Worked Problems on a Minibinder for the Flagellar Chaperone FliS

The target is the flagellar secretion chaperone FliS from Rhodanobacteraceae, a protein that escorts flagellin before its export. The binder is a 77-residue minibinder built from three helices.

Target sequence: MSYATMRNPGALYRQTRAQGSVEGADRHQLVAMLLDGLVDRISQARGHIMHKDIAAKGVAFAKAIGILSELRRSLNHDVEPVLTGRLDALYDYISRRLIHAQLNDDLRALDESERLISPIRQAWHAIRGEFLAEQGKLQAVKS

Starting binder sequence: MAKKPGEYTPEEYEEIRKEIEKDLPELYKKYKKKALKKIMEEFGLDEEELEEALERHGKLAFLTAGFEDFVKGLLEE

This is the structural model for those sequences.
């Protein structure tokens, strides 16, 4: 009988990762939901500017800016600092454009903000979609 | 080296956005490959033994590890 643990990489890999496997998927989904919420709040802010609803405008912009603060706090700069640094710079810029849009009712700054964040949102969702599709394919074979 | 926030032009932020859009899926691919290589090195497997182990023990655990490491590389706990 060989050392089954040394020749059973699946078991050892699950053992090594037990503490992290669910939490990573949850963290990815949290960021996905924050990105969705940001796009939604930009859309709401646009409507409130157009309909001159000052109170609702303030709420929409506050929520959008708060989401960007949360996205920035979520970044781990220790491991992939080039990519997270770019994300941080982009999130900071979008925050400043949203503040400008709120103060000036600037629909062009809102549109710029949406154009910058929407491809990032789509790429983040696509990675999860790829993971889930591959996961489902493998589980169907094994089950 | 990257400029401080606020030092880029609007066009440079568009380029930064394009770089992120390109690099995110490539980074995920990188972490999937690293998970497989890490297993090969840790258990002394060559490529044939790795393929045999993947068929026997399921690829799901290794796919999950690659995804989790990708997330940990970008996001705080």
């Amino acid at each position: 009988m060989s050392y089954a643990t040394m020749r059973n990489p699946g078991a050892l890999y699950r053992q090594t990762r037990a503490q992290g496997s669910v939490e990573g998927a949850d963290r990815h989904q949290l960021v996905a939901m924050l990105l969705d919420g940001l796009v939604d709040r930009i859309s709401q802010a646009r409507g409130h500017i157009m309909h001159k609803d000052i109170a609702a405008k303030g709420v929409a912009f506050a929520k959008a800016i708060g989401i960007l603060s949360e996205l920035r706090r979520s970044l781990n700069h220790d491991v992939e600092p080039v990519l997270t640094g770019r994300l941080d710079a982009l999130y900071d810029y979008i925050s400043r454009r949203l503040i400008h849009a709120q103060l000036n009712d600037d629909l062009r700054a809102l549109d710029e903000s949406e154009r910058l964040i929407s491809p990032i949102r789509q790429a983040w969702h696509a990675i999860r979609g790829e993971f889930l599709a591959e996961q489902g394919k493998l589980q169907a074979v094994k089950s | 080296m990257a400029k401080k926030p606020g030092e880029y032009t609007p066009e440079e932020y568009e380029e930064i956005r394009k770089e992120i859009e390109k690099d995110l899926p490539e980074l995920y691919k990188k972490y999937k490959k690293k998970a497989l290589k890490k297993i090969m090195e840790e258990f002394g497997l060559d490529e044939e033994e790795l393929e045999e182990a993947l068929e026997r023990h399921g690829k799901l655990a290794f796919l999950t590890a690659g995804f989790e490491d990708f997330v940990k590389g970008l996001l705080e706990e």

The site on the target is mostly helical. It offers a greasy strip (Leu83, Leu87, Leu90, Ile120, Trp124, Ile127, Phe131) bordered by charged residues, among them Arg86, Arg115, Glu80 and Glu130. The binder's long first helix and its third helix cover most of this strip, while its short second helix lies near target Arg7 and Pro9.

Every structure here, and every verdict on binding, is a computed prediction from models of the two proteins together, not a laboratory measurement. Each mutant is compared with the parent sequence, meaning the best design so far.

1. Problem. Does changing tyrosine 28 to histidine and alanine 61 to serine weaken the interaction between the binder and the target?

Solution. No, the interaction is predicted to be essentially unaffected, and the parent sequence stays. Tyr28, on the first helix, rests against target Ile127 and Glu130; His28 keeps only Ile127. On the third helix, Ala61 makes slight contact with target Tyr13 and Arg17, and Ser61 sits more firmly against Tyr13. Histidine is also aromatic, which may be why the contact with Ile127 survives.

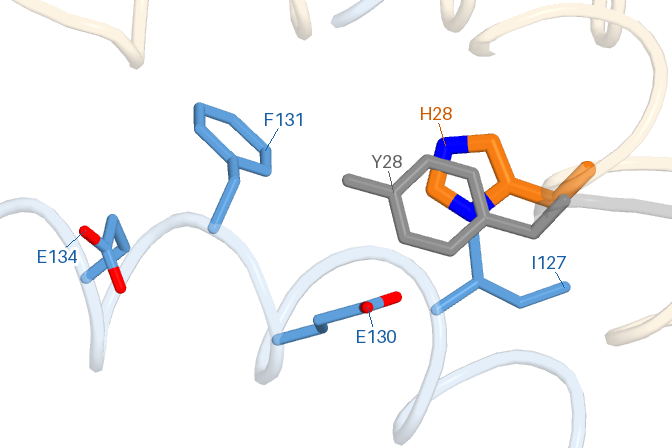
Tyrosine 28 to histidine, with the old side chain in gray, the new one in orange and target residues Ile127, Glu130, Phe131 and Glu134 in blue. Only one of the repeated predictions is pictured each time, with dashes for its possible hydrogen bonds; a bond that most other predictions lack is treated as absent in the text.

2. Problem. I wonder if you could help me understand the effect of tyrosine 13 to phenylalanine, tyrosine 28 to leucine and alanine 35 to isoleucine on how well the binder recognises the target.

Solution. Recognition is predicted to suffer badly, so the parent sequence stays. All three positions are on the first helix. Tyr13 lies against target Ala89, Leu90 and Tyr93 and hydrogen-bonds to Arg96; Tyr28 covers Ile127 and Glu130; Ala35 has no steady contact. The model finds no dependable pose for the mutant, so its new contacts cannot be read. Phenylalanine lacks the hydroxyl needed for the Arg96 bond, a likely cost, but the three substitutions are not separated.

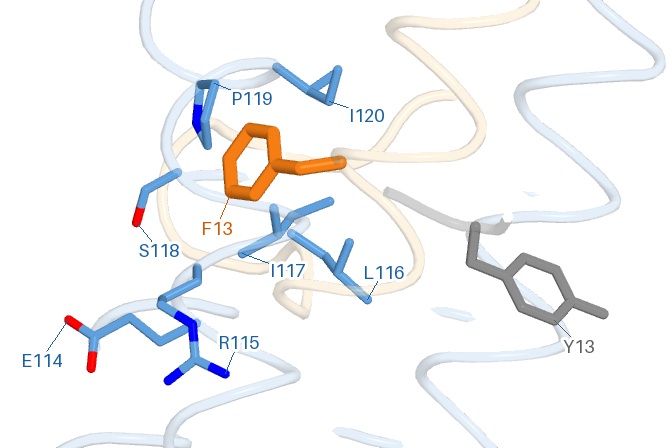
Tyrosine 13 to phenylalanine, laid onto the earlier design's pose, near target residues Glu114 to Ile120.

3. Problem. Would you please tell me where the mutant with arginine 17 to phenylalanine, isoleucine 20 to tyrosine and glutamate 21 to tyrosine stands relative to the parent sequence in terms of binding the target?

Solution. Far behind it, by prediction, and the parent sequence stays. Arg17 lies along target Leu90, Leu116, Pro119 and Ile120. Ile20 is enclosed by Leu83, Arg86, Leu87, Leu90 and Ile120, and Glu21 touches Pro119. No trustworthy placement emerges for the mutant. Three large rings on neighbouring turns of the first helix may simply be too bulky here, though which one does the harm is unknown.

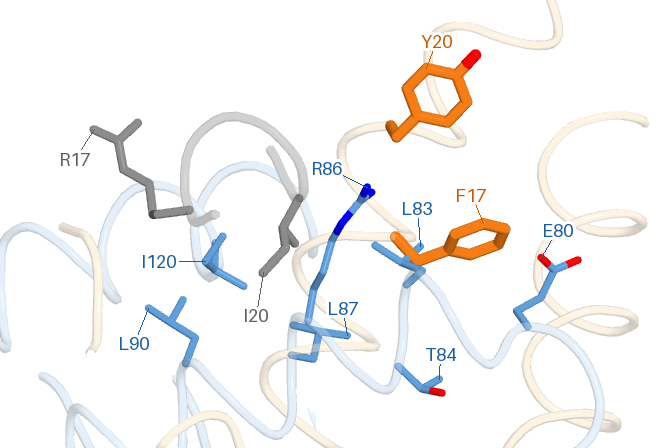
Isoleucine 20 to tyrosine and arginine 17 to phenylalanine, laid onto the earlier design's pose, with target residues including Leu83, Arg86, Leu87, Leu90 and Ile120.

4. Problem. Is the binding of the binder to the target lower or higher after phenylalanine 43 to leucine, phenylalanine 67 to tyrosine and phenylalanine 70 to tyrosine?

Solution. Neither; it is predicted to be essentially the same, and the parent sequence stays. At the end of the first helix, Phe43 covers target Met6 and Leu12, whereas Leu43 only grazes Met6. On the third helix, Tyr67 keeps the contacts of Phe67 with Ala25, His28 and Phe131 and adds a hydrogen bond to His28. Tyr70 keeps Ile127 and also meets His28. The binder's Glu49 loses its salt bridge with target Arg7. Gains and losses may roughly cancel.

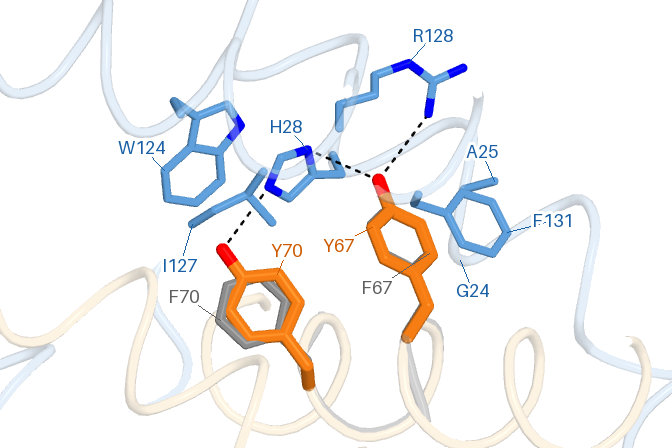
Phenylalanine 67 to tyrosine and phenylalanine 70 to tyrosine, with target residues including Ala25, His28, Trp124, Ile127 and Phe131.

5. Problem. Does the mutant with alanine 61 to glutamate, glycine 73 to alanine and leucine 74 to valine show a weaker interaction between the binder and the target?

Solution. No, the interaction is predicted to tighten, and all three substitutions carry forward into a new parent sequence. They lie on the third helix. Ala61 makes only slight contact, while Glu61 forms a salt bridge with target Arg14. Ala73 now rests on Val79, which Gly73 merely brushed. Val74 keeps Trp124 and the backbone bond to Asn76 but gives up Leu83. The new pairing of opposite charges is a plausible source of the gain, though the three are untested apart.

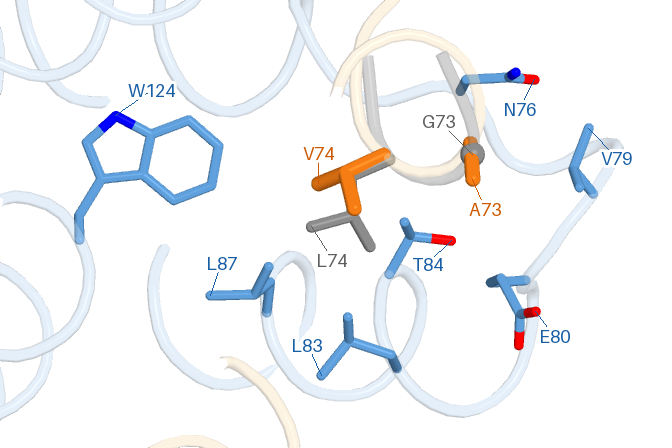
Leucine 74 to valine and glycine 73 to alanine, with target residues including Asn76, Val79, Leu83 and Trp124.

6. Problem. I wonder if you could help me understand the effect of arginine 17 to methionine, isoleucine 39 to lysine and histidine 57 to leucine on how well the binder recognises the target.

Solution. Recognition is predicted to suffer, and the parent sequence stays. Met17 keeps every contact of Arg17: target Leu90, Leu116, Pro119 and Ile120. Ile39, on the first helix, loses its packing against Tyr13 on becoming lysine. In the loop before the third helix, His57 hydrogen-bonds to the backbone of Arg7, and Leu57 has no side-chain group to do so. Glu61 also loses its salt bridge with Arg14. The losses at 39 and 57 look the more telling, but this is an inference from a combined change.

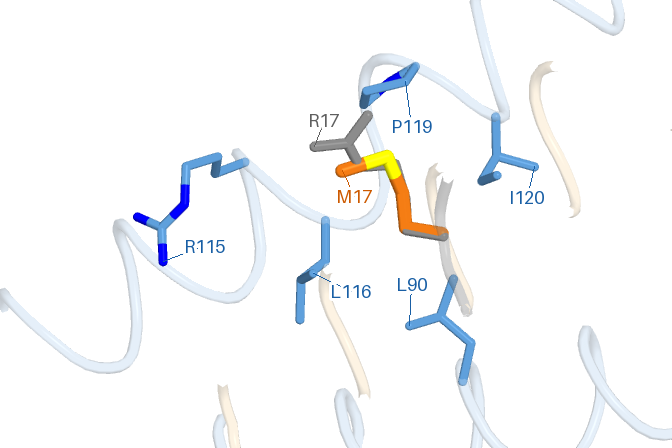
Arginine 17 to methionine, with target residues Leu90, Arg115, Leu116, Pro119 and Ile120.

7. Problem. Would you please tell me where the mutant with leucine 24 to tyrosine, arginine 56 to isoleucine and valine 71 to serine stands relative to the parent sequence in terms of binding the target?

Solution. Far behind, the prediction says, and the parent sequence stays. Leu24, on the first helix, packs against target Leu83 and Trp124. Val71, on the third, covers Gly24 and His28. Arg56, on the second, sits near the like-charged Arg7. The model cannot place this mutant reliably. Serine offers less greasy surface than valine, and tyrosine is bulkier than leucine; either could hurt, and the result does not say which.

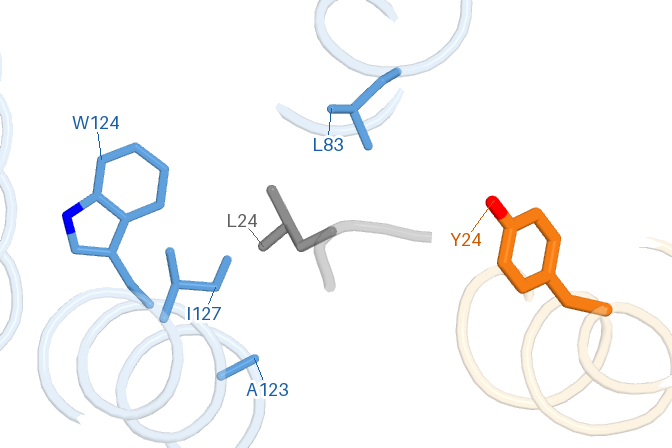
Leucine 24 to tyrosine, laid onto the earlier design's pose, with target residues Leu83, Ala123, Trp124 and Ile127.

8. Problem. Is the binding of the binder to the target lower or higher after phenylalanine 70 to tyrosine and valine 74 to serine?

Solution. Far lower, by prediction, and the parent sequence stays. Both residues are on the third helix: Phe70 lies on target Trp124 and Ile127, and Val74 lies on Trp124 while its backbone bonds to that of Asn76. No reliable pose is recovered. Tyrosine 70 was tolerated in mutant 4, in a slightly different sequence, so suspicion falls on Ser74, a polar residue placed against a greasy tryptophan.

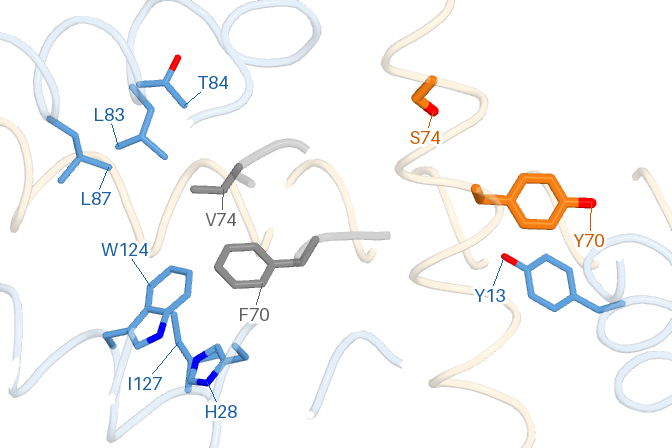
Valine 74 to serine and phenylalanine 70 to tyrosine, laid onto the earlier design's pose, with target residues including Leu83, Leu87, Trp124 and Ile127.

9. Problem. Does changing isoleucine 16 to leucine, tyrosine 31 to glutamine and glutamate 68 to glutamine weaken the interaction between the binder and the target?

Solution. Yes, it is predicted to weaken the interaction greatly, and the parent sequence stays. Leu16 still touches target Arg86, as Ile16 does. Tyr31 hydrogen-bonds to Glu80, but Gln31 turns up at Asn76 and Val79. Gln68 bonds to the backbone of Val22 and Glu23, where Glu68 makes only light contact. The binder as a whole adopts a different pose, so these contacts do not single out a culprit.

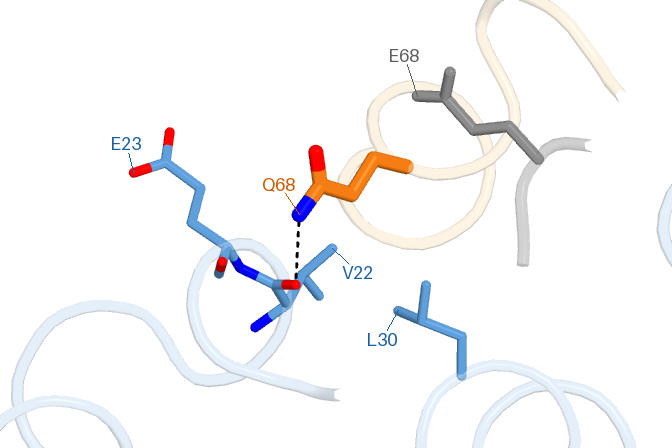
Glutamate 68 to glutamine, with the old binder laid onto the new pose and target residues Val22, Glu23 and Leu30.

10. Problem. I wonder if you could help me understand the effect of histidine 57 to asparagine and leucine 60 to serine on how well the binder recognises the target.

Solution. Recognition is predicted to improve, and both substitutions carry forward into the new parent sequence. His57 bonds to the backbone of target Arg7; Asn57 hydrogen-bonds to Asn8 instead. At the start of the third helix, Leu60 covers Gln135 and Leu138, and Ser60 keeps only Gln135. Glu14 also loses a salt bridge with Arg115. Small polar side chains may suit these polar neighbours, but the contacts alone do not clearly account for the gain.

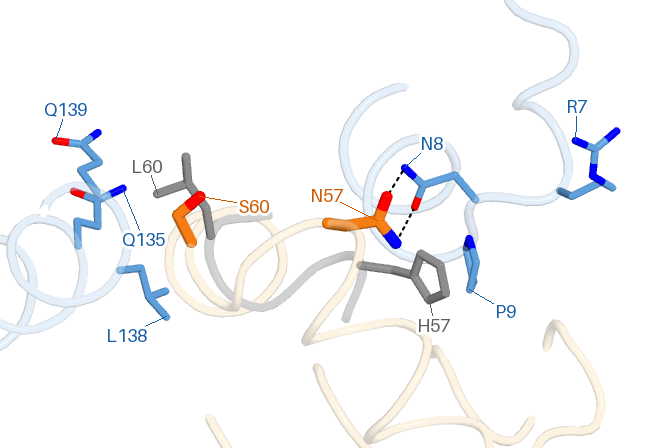
Histidine 57 to asparagine and leucine 60 to serine, with target residues including Arg7, Asn8, Pro9, Gln135 and Leu138.

11. Problem. Would you please tell me where the mutant with glutamate 21 to lysine and threonine 64 to lysine stands relative to the parent sequence in terms of binding the target?

Solution. Far behind, as predicted by the model, and the parent sequence stays. Glu21 rests on target Pro119, and Lys21 makes only faint contact there. Thr64, on the third helix, touches Phe131 and hydrogen-bonds to Gln135; Lys64 keeps Phe131 but loses the bond. Tyr13 also loses its bond to Arg96. The lost polar contacts may contribute, but the pair is not separated here.

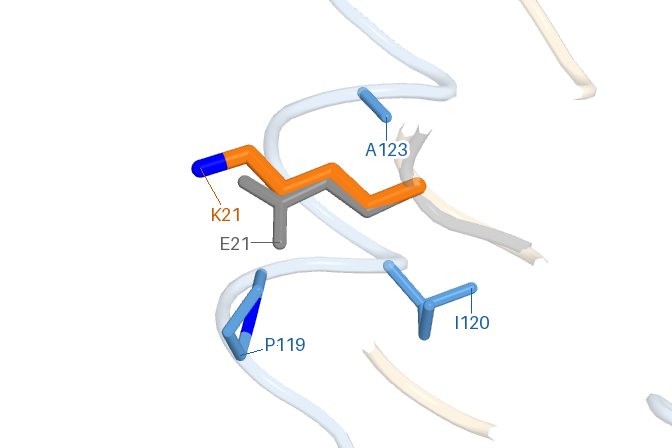
Glutamate 21 to lysine, with target residues Pro119, Ile120 and Ala123.

12. Problem. Is the binding of the binder to the target lower or higher after alanine 65 to lysine and phenylalanine 67 to tyrosine?

Solution. Neither; it is predicted to stay essentially the same, and so does the parent sequence. On the third helix, Ala65 packs against target Tyr13, and Lys65 makes no steady contact. Tyr67 gains a hydrogen bond to His28 and keeps Phe131, but gives up Ala25, Ile127 and Arg128. As in mutant 4, the added hydroxyl appears to trade one kind of contact for another.

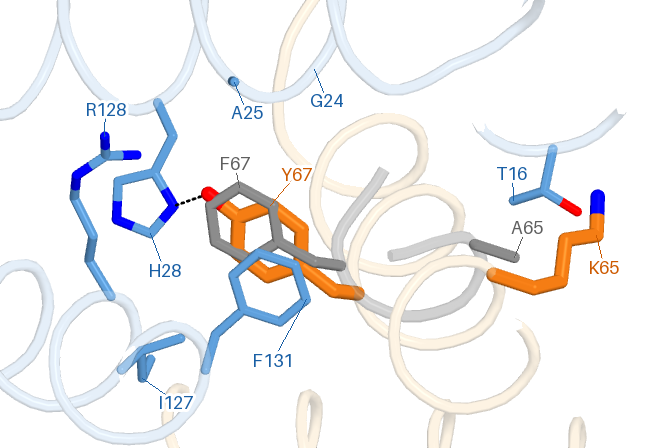
Phenylalanine 67 to tyrosine and alanine 65 to lysine, with target residues including Ala25, His28, Ile127 and Phe131.

13. Problem. Does changing glutamate 14 to isoleucine, isoleucine 20 to alanine and leucine 45 to tyrosine weaken the interaction between the binder and the target?

Solution. Yes, a severe weakening is predicted, and the parent sequence stays. Glu14 packs on target Leu116, Ile20 fills the space among Leu83, Arg86, Leu87, Leu90 and Ile120, and Leu45, in a loop, touches Pro9. The binder shifts, and none of the three new residues keeps a steady contact. Alanine is probably too small to replace the greasy bulk of Ile20, although the other two changes may share the blame.

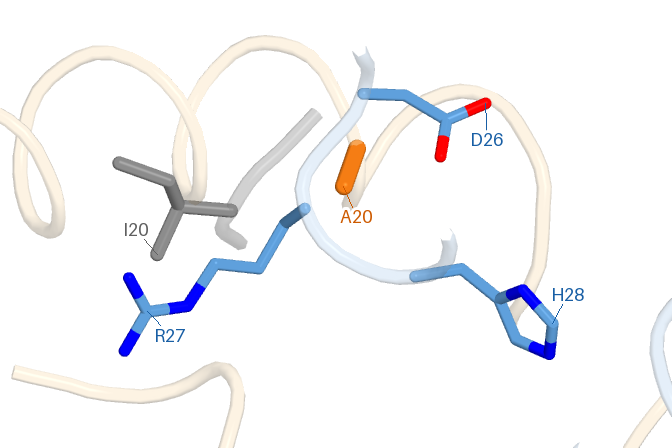
Isoleucine 20 to alanine, with the old binder laid onto the new pose and target residues Asp26, Arg27 and His28.

14. Problem. I wonder if you could help me understand the effect of arginine 17 to alanine, alanine 35 to leucine and leucine 75 to isoleucine on how well the binder recognises the target.

Solution. Recognition is predicted to improve, and all three substitutions carry forward into the new parent sequence. Ala17 keeps target Leu90 and Leu116 but leaves Pro119 and Ile120. Leu35 packs on Tyr13, where Ala35 reached nothing. Ile75, just after the third helix, keeps Val31 and Trp124 and drops Arg27 and Ser74. Glu14 gains a salt bridge with Arg115. Leu35's added greasy contact is a reasonable partial explanation; the shares of the three are unknown.

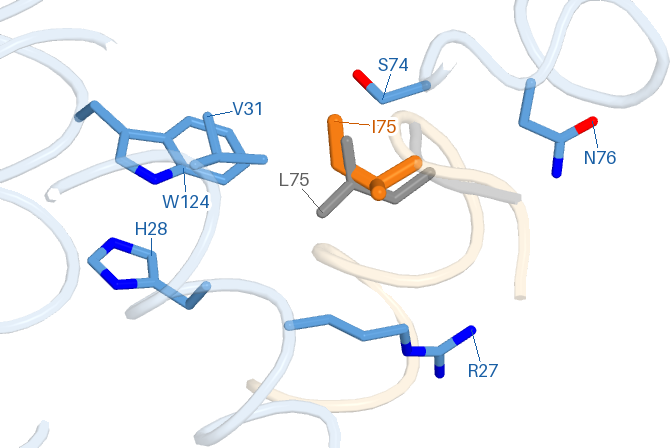
Leucine 75 to isoleucine, with target residues including Arg27, Val31, Ser74 and Trp124.

15. Problem. Would you please tell me where the mutant with glutamate 21 to lysine, arginine 56 to threonine and lysine 72 to tyrosine stands relative to the parent sequence in terms of binding the target?

Solution. Level with it, by prediction, and the parent sequence stays. Lys21 still touches target Pro119 and adds a hydrogen bond to Gln122. Thr56 makes no steady contact, but removes a positive charge near Arg7. Tyr72 does the same near Arg27, packs on Arg27 and Gly24, and keeps the backbone bond to Asn76. Val74, however, loses Trp124, which may offset these gains.

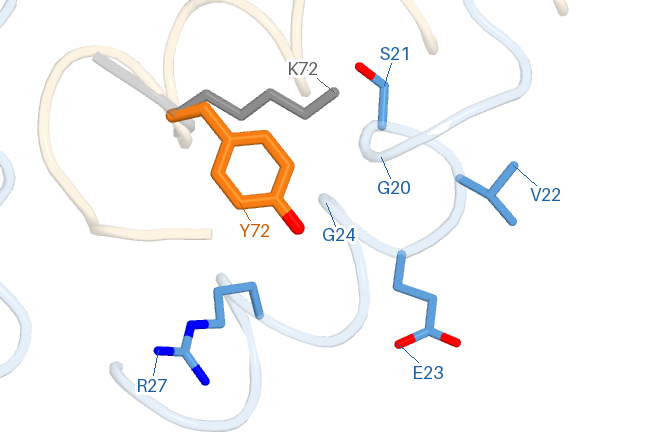
Lysine 72 to tyrosine, with target residues including Ser21, Glu23, Gly24 and Arg27.

16. Problem. Is the binding of the binder to the target lower or higher after leucine 24 to valine and valine 71 to tyrosine?

Solution. Far lower, by prediction, and the parent sequence stays. Leu24 packs on target Ala123 and Trp124; Val24 keeps Ala123 and reaches Leu83 and Ile127, but loses Trp124. Val71 covers Gly24, Arg27 and His28, while Tyr71 holds only Gly24, with a hydrogen bond to its backbone. Tyrosine's bulk may fit poorly in this place, though the two changes are not separated.

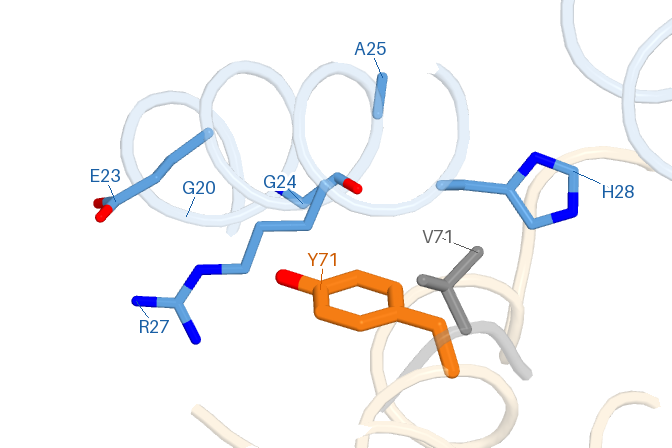
Valine 71 to tyrosine, with target residues including Gly24, Ala25, Arg27 and His28.

The best design overall is therefore the parent sequence set by mutant 14, predicted to bind far better than the starting binder. It carries Ala17, Leu35, Asn57, Ser60, Glu61, Ala73, Val74 and Ile75.

Final binder sequence: MAKKPGEYTPEEYEEIAKEIEKDLPELYKKYKKKLLKKIMEEFGLDEEELEEALERNGKSEFLTAGFEDFVKAVIEE

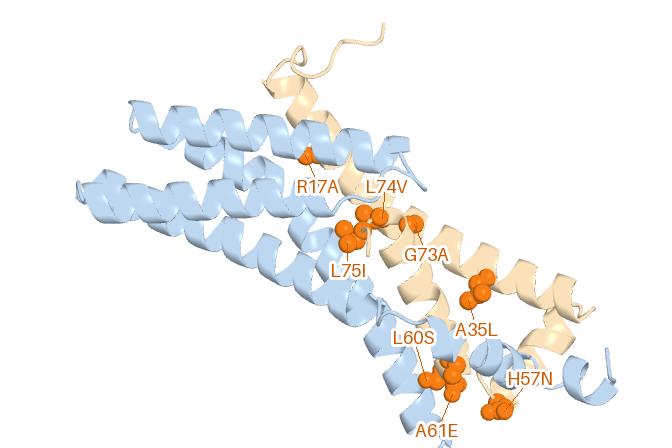
The whole final complex, with the target in pale blue, the binder in pale orange and the side chains that differ from the start as orange spheres.

What does this target want from a binder? The predictions favor a greasy core of fitted size. Ile20 belongs among target Leu83, Leu87 and Ile120: mutants with tyrosine or alanine there fared far worse, always in company. Leu24 and Val71 look similarly demanding, since both mutants changing them together failed. Position 74 favors a greasy residue against Trp124, with serine the likely fault in mutant 8. Phe67 and Phe70 should stay aromatic, and tyrosine is tolerated at 67.

Around that core, the predictions favor matched charge: Glu14 and Glu61 facing Arg115 and Arg14, Asp23 and Glu19 facing Arg86, and Lys30 facing Glu80. Leucine at 35 and isoleucine at 39 suit Tyr13 and Pro9, and small polar residues suit 57 and 60. Position 17 accepts alanine within an improved combination, whereas phenylalanine and methionine came with losses. Lysine at 21 is tolerated in one setting, which leaves lysine at 64 under more suspicion.

Best avoided are polar residues against Trp124, oversized rings at 20 and 71, and the loss of Tyr13's bonding hydroxyl, with the caution that most of these warnings come from substitutions tested together.